Student: What surface does this minibinder cover on its target, the plasmid pRiA4b Orf3-like domain-containing protein?

Tutor: A largely hydrophobic patch of strands, bordered by an acidic loop and a helix. The structures and binding outcomes we discuss are all computed, not measured.

Student: The target sequence is MKVFKYNLKLRSNDLNIVRDFVARGDFSFHNLSKIIMTCLNWTGEKQITYFIESSKIEITDSRIEIPKTMGINFKSDRDSICENYLDRGSKFVMIYGDETPFVFDIQVVDVIYDYEKEAELLNSIGKEPIESCEGEREYMEIVNILNNPDDSKYDETIEWIGKDYLNNILSIESINENFENLDLILDEENEVEDMSDDSEYSFDIFSDLM

The starting binder is MKLSPSDIFVFKRQAIHRLFKRNGYTPDDPEEQAEELEEKMREALKLYADGEVDYEEALDLVAS

In silico complex, binder last:
Amino acid sequence: MKVFKYNLKLRSNDLNIVRDFVARGDFSFHNLSKIIMTCLNWTGEKQITYFIESSKIEITDSRIEIPKTMGINFKSDRDSICENYLDRGSKFVMIYGDETPFVFDIQVVDVIYDYEKEAELLNSIGKEPIESCEGEREYMEIVNILNNPDDSKYDETIEWIGKDYLNNILSIESINENFENLDLILDEENEVEDMSDDSEYSFDIFSDLM
Amino acid sequence: MKLSPSDIFVFKRQAIHRLFKRNGYTPDDPEEQAEELEEKMREALKLYADGEVDYEEALDLVAS
Repeated sequence: MKVFKYNLKLRSNDLNIVRDFVARGDFSFHNLSKIIMTCLNWTGEKQITYFIESSKIEITDSRIEIPKTMGINFKSDRDSICENYLDRGSKFVMIYGDETPFVFDIQVVDVIYDYEKEAELLNSIGKEPIESCEGEREYMEIVNILNNPDDSKYDETIEWIGKDYLNNILSIESINENFENLDLILDEENEVEDMSDDSEYSFDIFSDLM
Repeated sequence: MKLSPSDIFVFKRQAIHRLFKRNGYTPDDPEEQAEELEEKMREALKLYADGEVDYEEALDLVAS
């Protein structure tokens, strides 16, 4: 099958965090996001927006309406197929979060036509950032504490992060075991809420859609 | 300094989200709102690129 080979790098002056992976060229950007979250061992609960530099196309799962006249024209990540926008050498960014996001620089470094797997992690450099952090700046504060055992906040920070995070060094093999269940990774719980609660055709459904 | 297209895009997304979070955006007059916002972003980016403000200050200028 046709796959794209991606190089993904956290935008940081101080951290070297890299994931090299393949994914089907006919995945949507929504599915690509699921692959990337798996490569980072992230849940993907925050907003994701892509920007493709050469075409200046913006692709998002955003639910916030932004006035079109501000020159921002969003395409849906669910409706946008990667191979229709990307090719060998394409450069794009992924923004994870809203006000204080993580920013990842991504490049399509190769197109492979007879690949045996739909998705595969090939190379991993650096521990994934803490997903709940408000961007690279907040994460760097934590990293600086962890790199200085004499810091007065060191023990508190270790306890707050938890030993599971610190000791959980995800191997390439461990992440690729998740891709053996790709259908589960790509299965979105987009169940239409059961409308059997018509007295519950209430605002509660809208609250859940937040 | 020189800003790439992706640098400008990232700044604009962050500034817009900060503005909406701070002010509870309502799109009753999107054309007028867009013109003002474009001017704020252009001005803030110029100050940042010229080194007169840092990145956070530039975001706050838009969201103020």

How does the binder edit E56R fare?

Tutor: Predicted affinity stays about level, so the start remains our template, the best design so far. Either residue on the binder's third helix only grazes target R137. The pose shifts, and binder R22 gains a salt bridge to target E99, without net benefit.

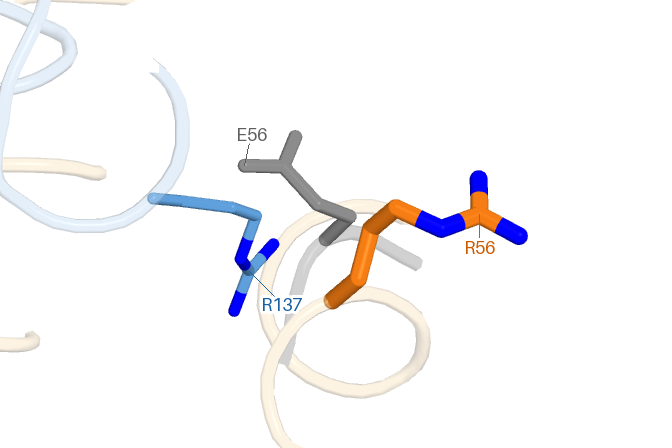
E56R beside target R137, with the old side chain gray, the new one orange and target residues blue. Each close-up shows one of several predicted models, with close polar atoms joined by dashes; only those that persist from model to model count as bonds in the text.

Student: What about F20M?

Tutor: Predicted affinity rises, and this variant becomes the template. On the first helix, F20 rests against target I66, whereas methionine finds no lasting partner. Binder E56 gains a salt bridge to target R137, but the local contacts don't explain the improvement.

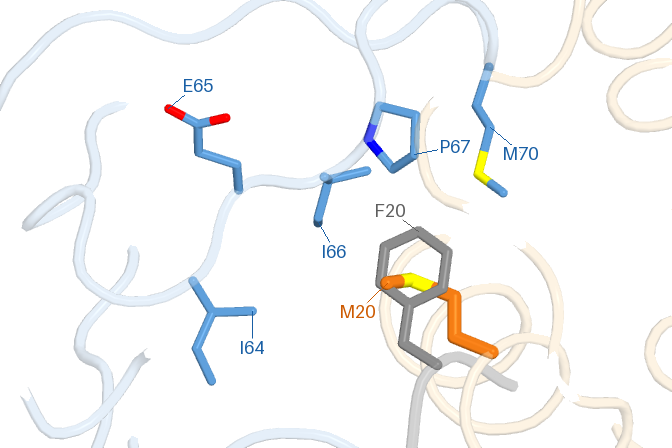
F20M with target I64, E65, I66, P67 and M70.

Student: And I16P+A34N?

Tutor: Predicted affinity falls, so both edits are dropped. Binder I16 and A34 lean on target M70 and T69 respectively, and neither replacement keeps hold. The pose shifts, costing binder Q14 its hydrogen bond to the target's E99 backbone. Proline may distort the first helix, though this pair cannot assign blame.

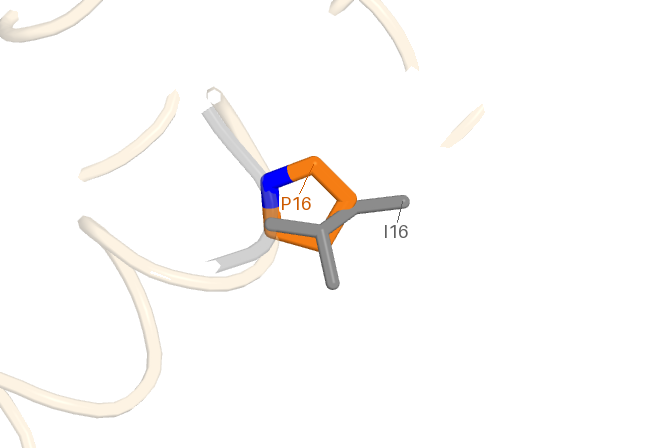
I16P, with the old binder laid onto the new pose.

Student: What does E31T+L37W do?

Tutor: It leaves predicted affinity much the same, and the template stays. On the second helix, position 31 only brushes target T69 either way. Tryptophan touches target M70 less than leucine does, while binder E38 settles against it, perhaps compensating.

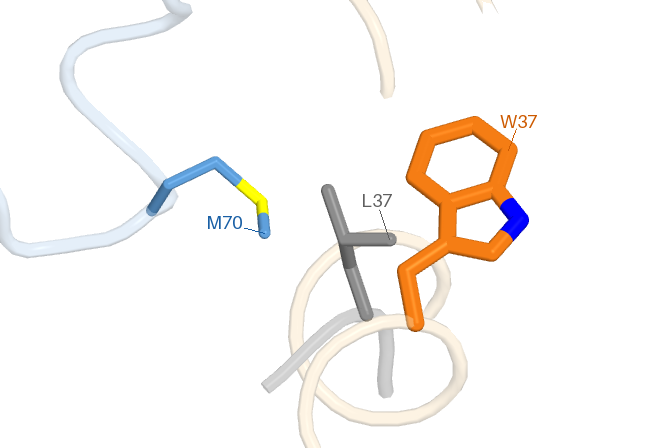
L37W beside target M70.

Student: How about H17N?

Tutor: This lowers predicted affinity, so histidine stays. Binder H17 lies against D98 and E99 in the target's acidic loop. Asparagine keeps the D98 contact and hydrogen-bonds to its backbone, but loses E99, and the pose shifts. The ring's broader packing seems worth more than that bond.

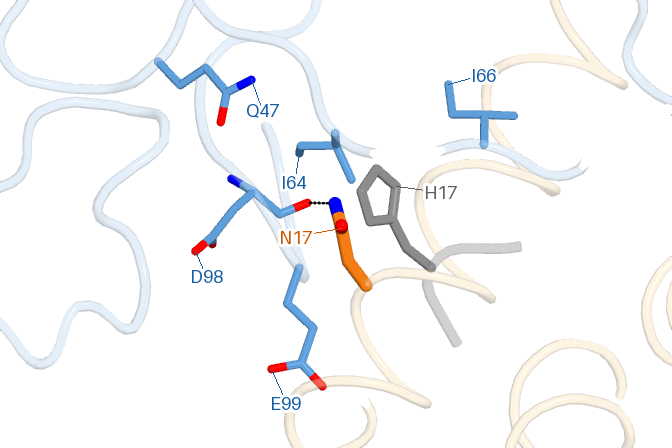
H17N with target Q47, I64, I66, D98 and E99.

Student: What happens with R13S+K21E?

Tutor: Predicted affinity hardly moves, and neither edit is kept. Binder R13 hydrogen-bonds to target T49, packs against T49 and I66, and forms a salt bridge with E58; serine merely skims target I95. Position 21 scarcely reaches target E99 with either charge. Arginine's contacts may barely repay the cost of partly burying its charge.

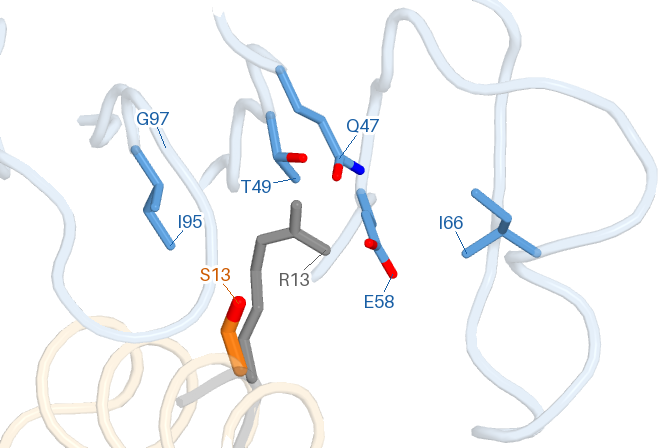
R13S with target T49, E58, I66 and I95.

Student: And F9P?

Tutor: Predicted affinity falls sharply, and the variant is set aside. Binder F9 sits on the target's strands, against T49, F51, E58 and I95. With proline, the binder cannot be placed reliably. Losing the aromatic ring and disturbing the helix could both contribute.

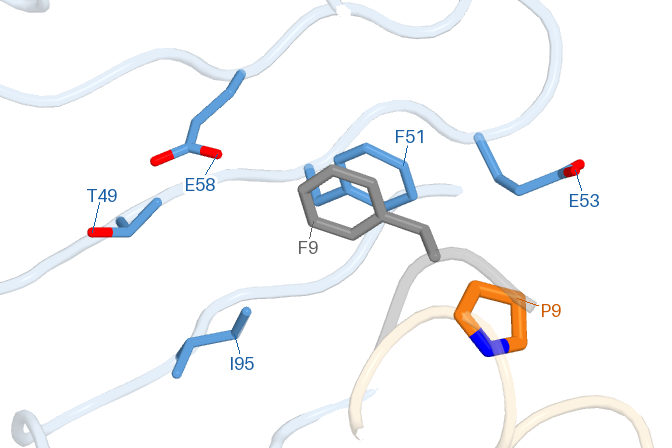
F9P with target T49, F51, E58 and I95.

Student: What comes of I16Y?

Tutor: There is little change in predicted affinity, so the template stands. Tyrosine trades isoleucine's contact with target M70 for one with P67. As the pose shifts, binder R13 leaves target T49 for I95 and the D98 backbone. These exchanges apparently balance.

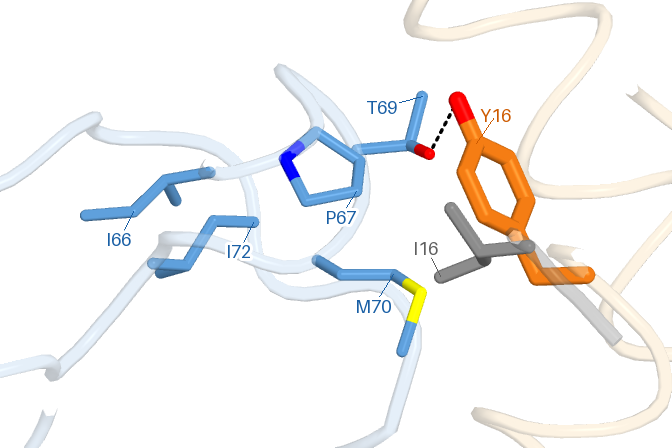
I16Y with target I66, P67, T69 and M70.

Student: How does P5E+E38D do?

Tutor: Predicted affinity rises, and both edits enter the template. Binder P5 rests on target F51; glutamate instead lies against target E53 and K56, with a backbone hydrogen bond to E53. Unlike proline, it offers a backbone NH, and its charge may suit the lysine. Binder D38 also sits more snugly on target M70 than E38 does. This variant alone cannot divide the credit.

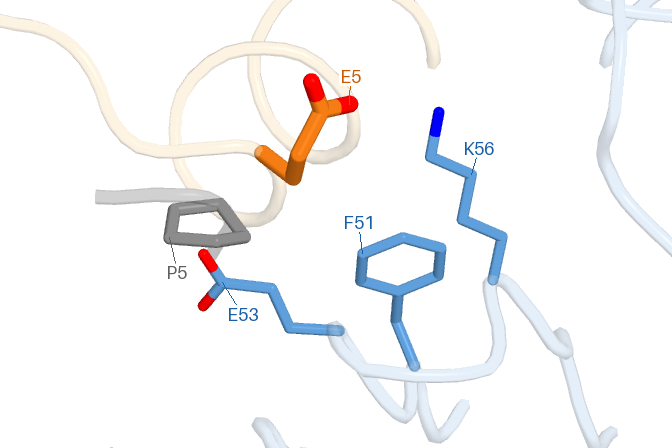
P5E with target F51, E53 and K56.

Student: What about V10F?

Tutor: A large fall in predicted affinity follows, so valine stays. Binder V10 nestles against target I95 and V103, while the phenylalanine variant has no trustworthy pose. The space probably cannot hold a ring, however hydrophobic.

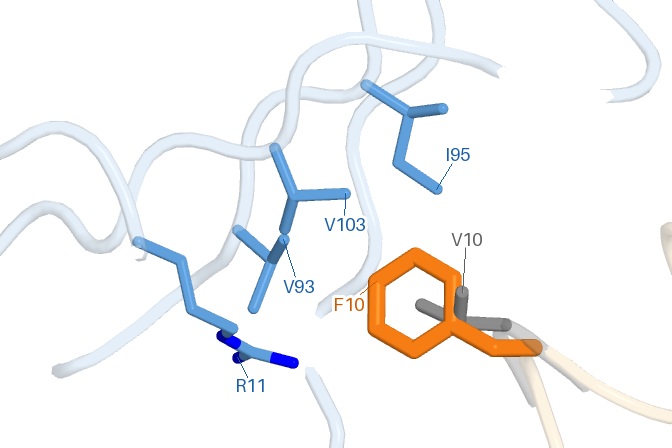
V10F with target R11, V93, I95 and V103.

Student: And E35I?

Tutor: Predicted affinity is essentially unchanged, as is the template. Binder E35 has no stable partner, whereas isoleucine reaches target T69. Binder K12 and H17 also pick up target M70 and I64 respectively, but this extra packing seems to add little.

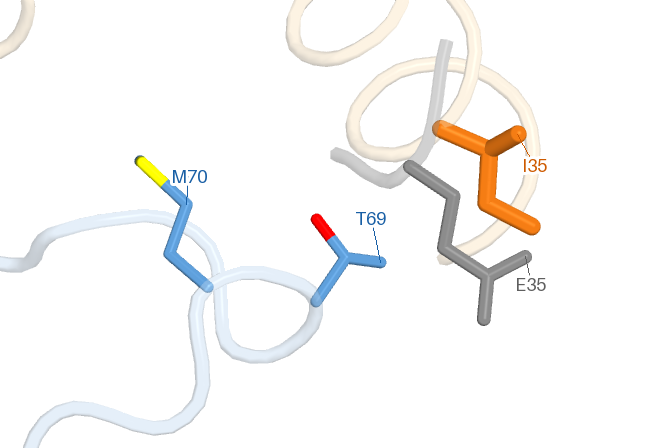
E35I beside target T69 and M70.

Student: What does R13Y give?

Tutor: A rise in predicted affinity, making this the template. Binder R13 here hydrogen-bonds to target Q47, T49 and the backbones of G97 and D98. Tyrosine retains the G97 bond and the packing against T49 and I95, and also leans on D98. A neutral ring with a polar tip plausibly suits this boundary between strands and loop, despite making fewer hydrogen bonds.

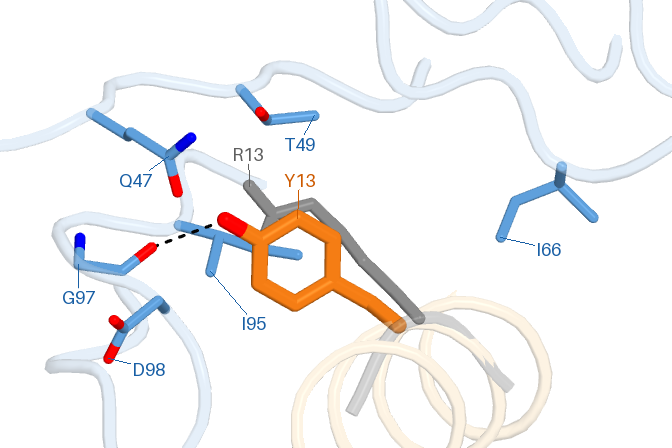
R13Y with target Q47, T49, I95, G97 and D98.

Student: What if D38E restores that glutamate?

Tutor: Predicted affinity holds steady, and the template keeps D38. The side chain switches from target M70 to T69. That indifference suggests P5E drives the earlier paired gain, although the background now differs.

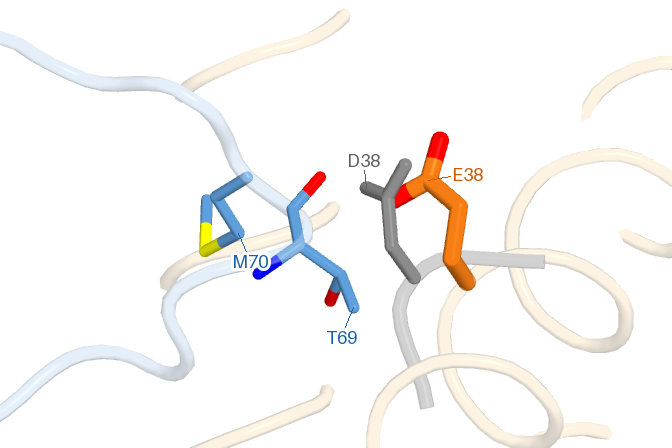
D38E beside target T69 and M70.

Student: How about E35D?

Tutor: It makes no clear difference to predicted affinity and is not kept. Aspartate just brushes target T69, where glutamate has no persistent contact. As with isoleucine, the position appears peripheral.

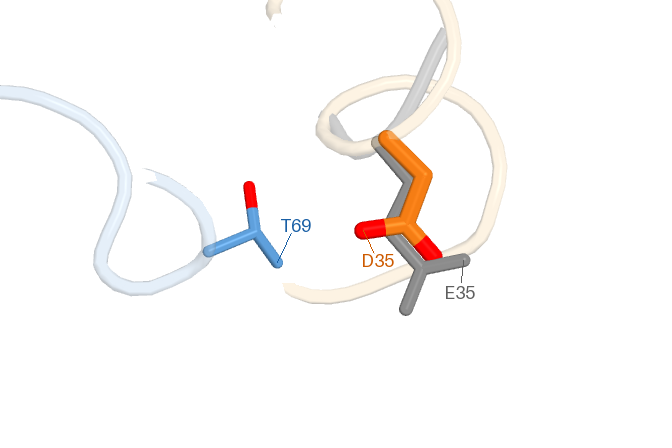
E35D beside target T69.

Student: And K12V+H17N?

Tutor: Predicted affinity falls, leaving the template in place. Binder K12 lies against target M70, while valine only grazes M70 and I66. Asparagine again keeps target D98 but loses E99. Since H17N alone lowers predicted affinity, it may account for this fall; the effect of K12V is unresolved.

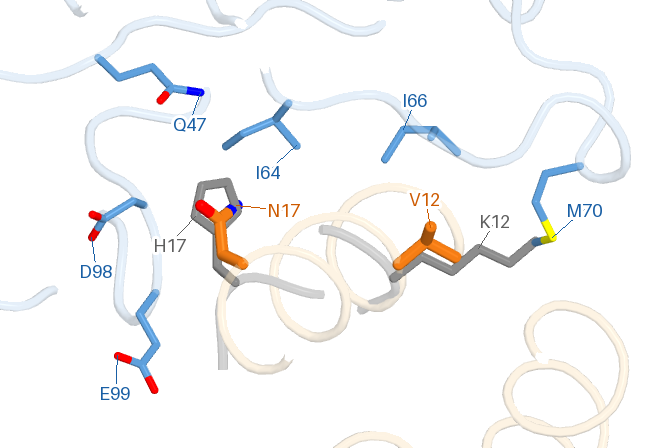
K12V+H17N with target I66, M70, D98 and E99.

Student: Which design is best overall?

Tutor: The one carrying P5E+R13Y+F20M+E38D, with predicted affinity far above the start and a confidently modelled interface. Its sequence is MKLSESDIFVFKYQAIHRLMKRNGYTPDDPEEQAEELDEKMREALKLYADGEVDYEEALDLVAS

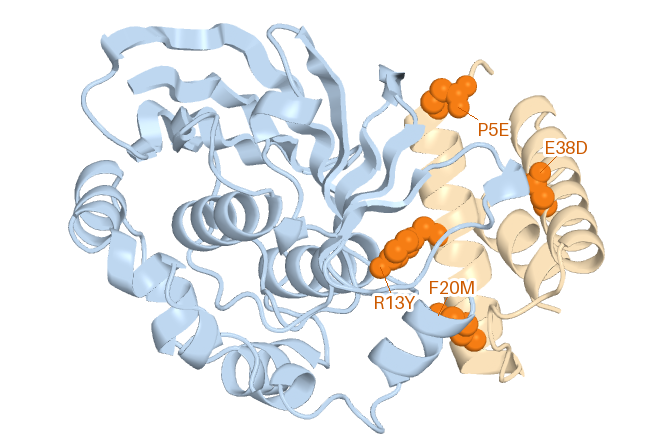
The final complex, with the target pale blue, the binder pale orange and side chains differing from the start as orange spheres.

Student: So what does this target want from a binder?

Tutor: The predictions favor an interface carried by the binder's first helix. Aromatic F9 and compact V10 cover the target's strands around I95, Y13 spans strands and loop, and H17 lies along target D98 and E99. Binder Q14, R18 and R22 add polar contacts to E99, though no variant tests them. Glutamate appears preferred at binder position 5, near target K56, and methionine at 20, for unclear reasons. Binder positions 35, 38 and 56 tolerate the alternatives tried. The predictions argue against proline within the first helix, a bulky ring at 10 and asparagine at 17.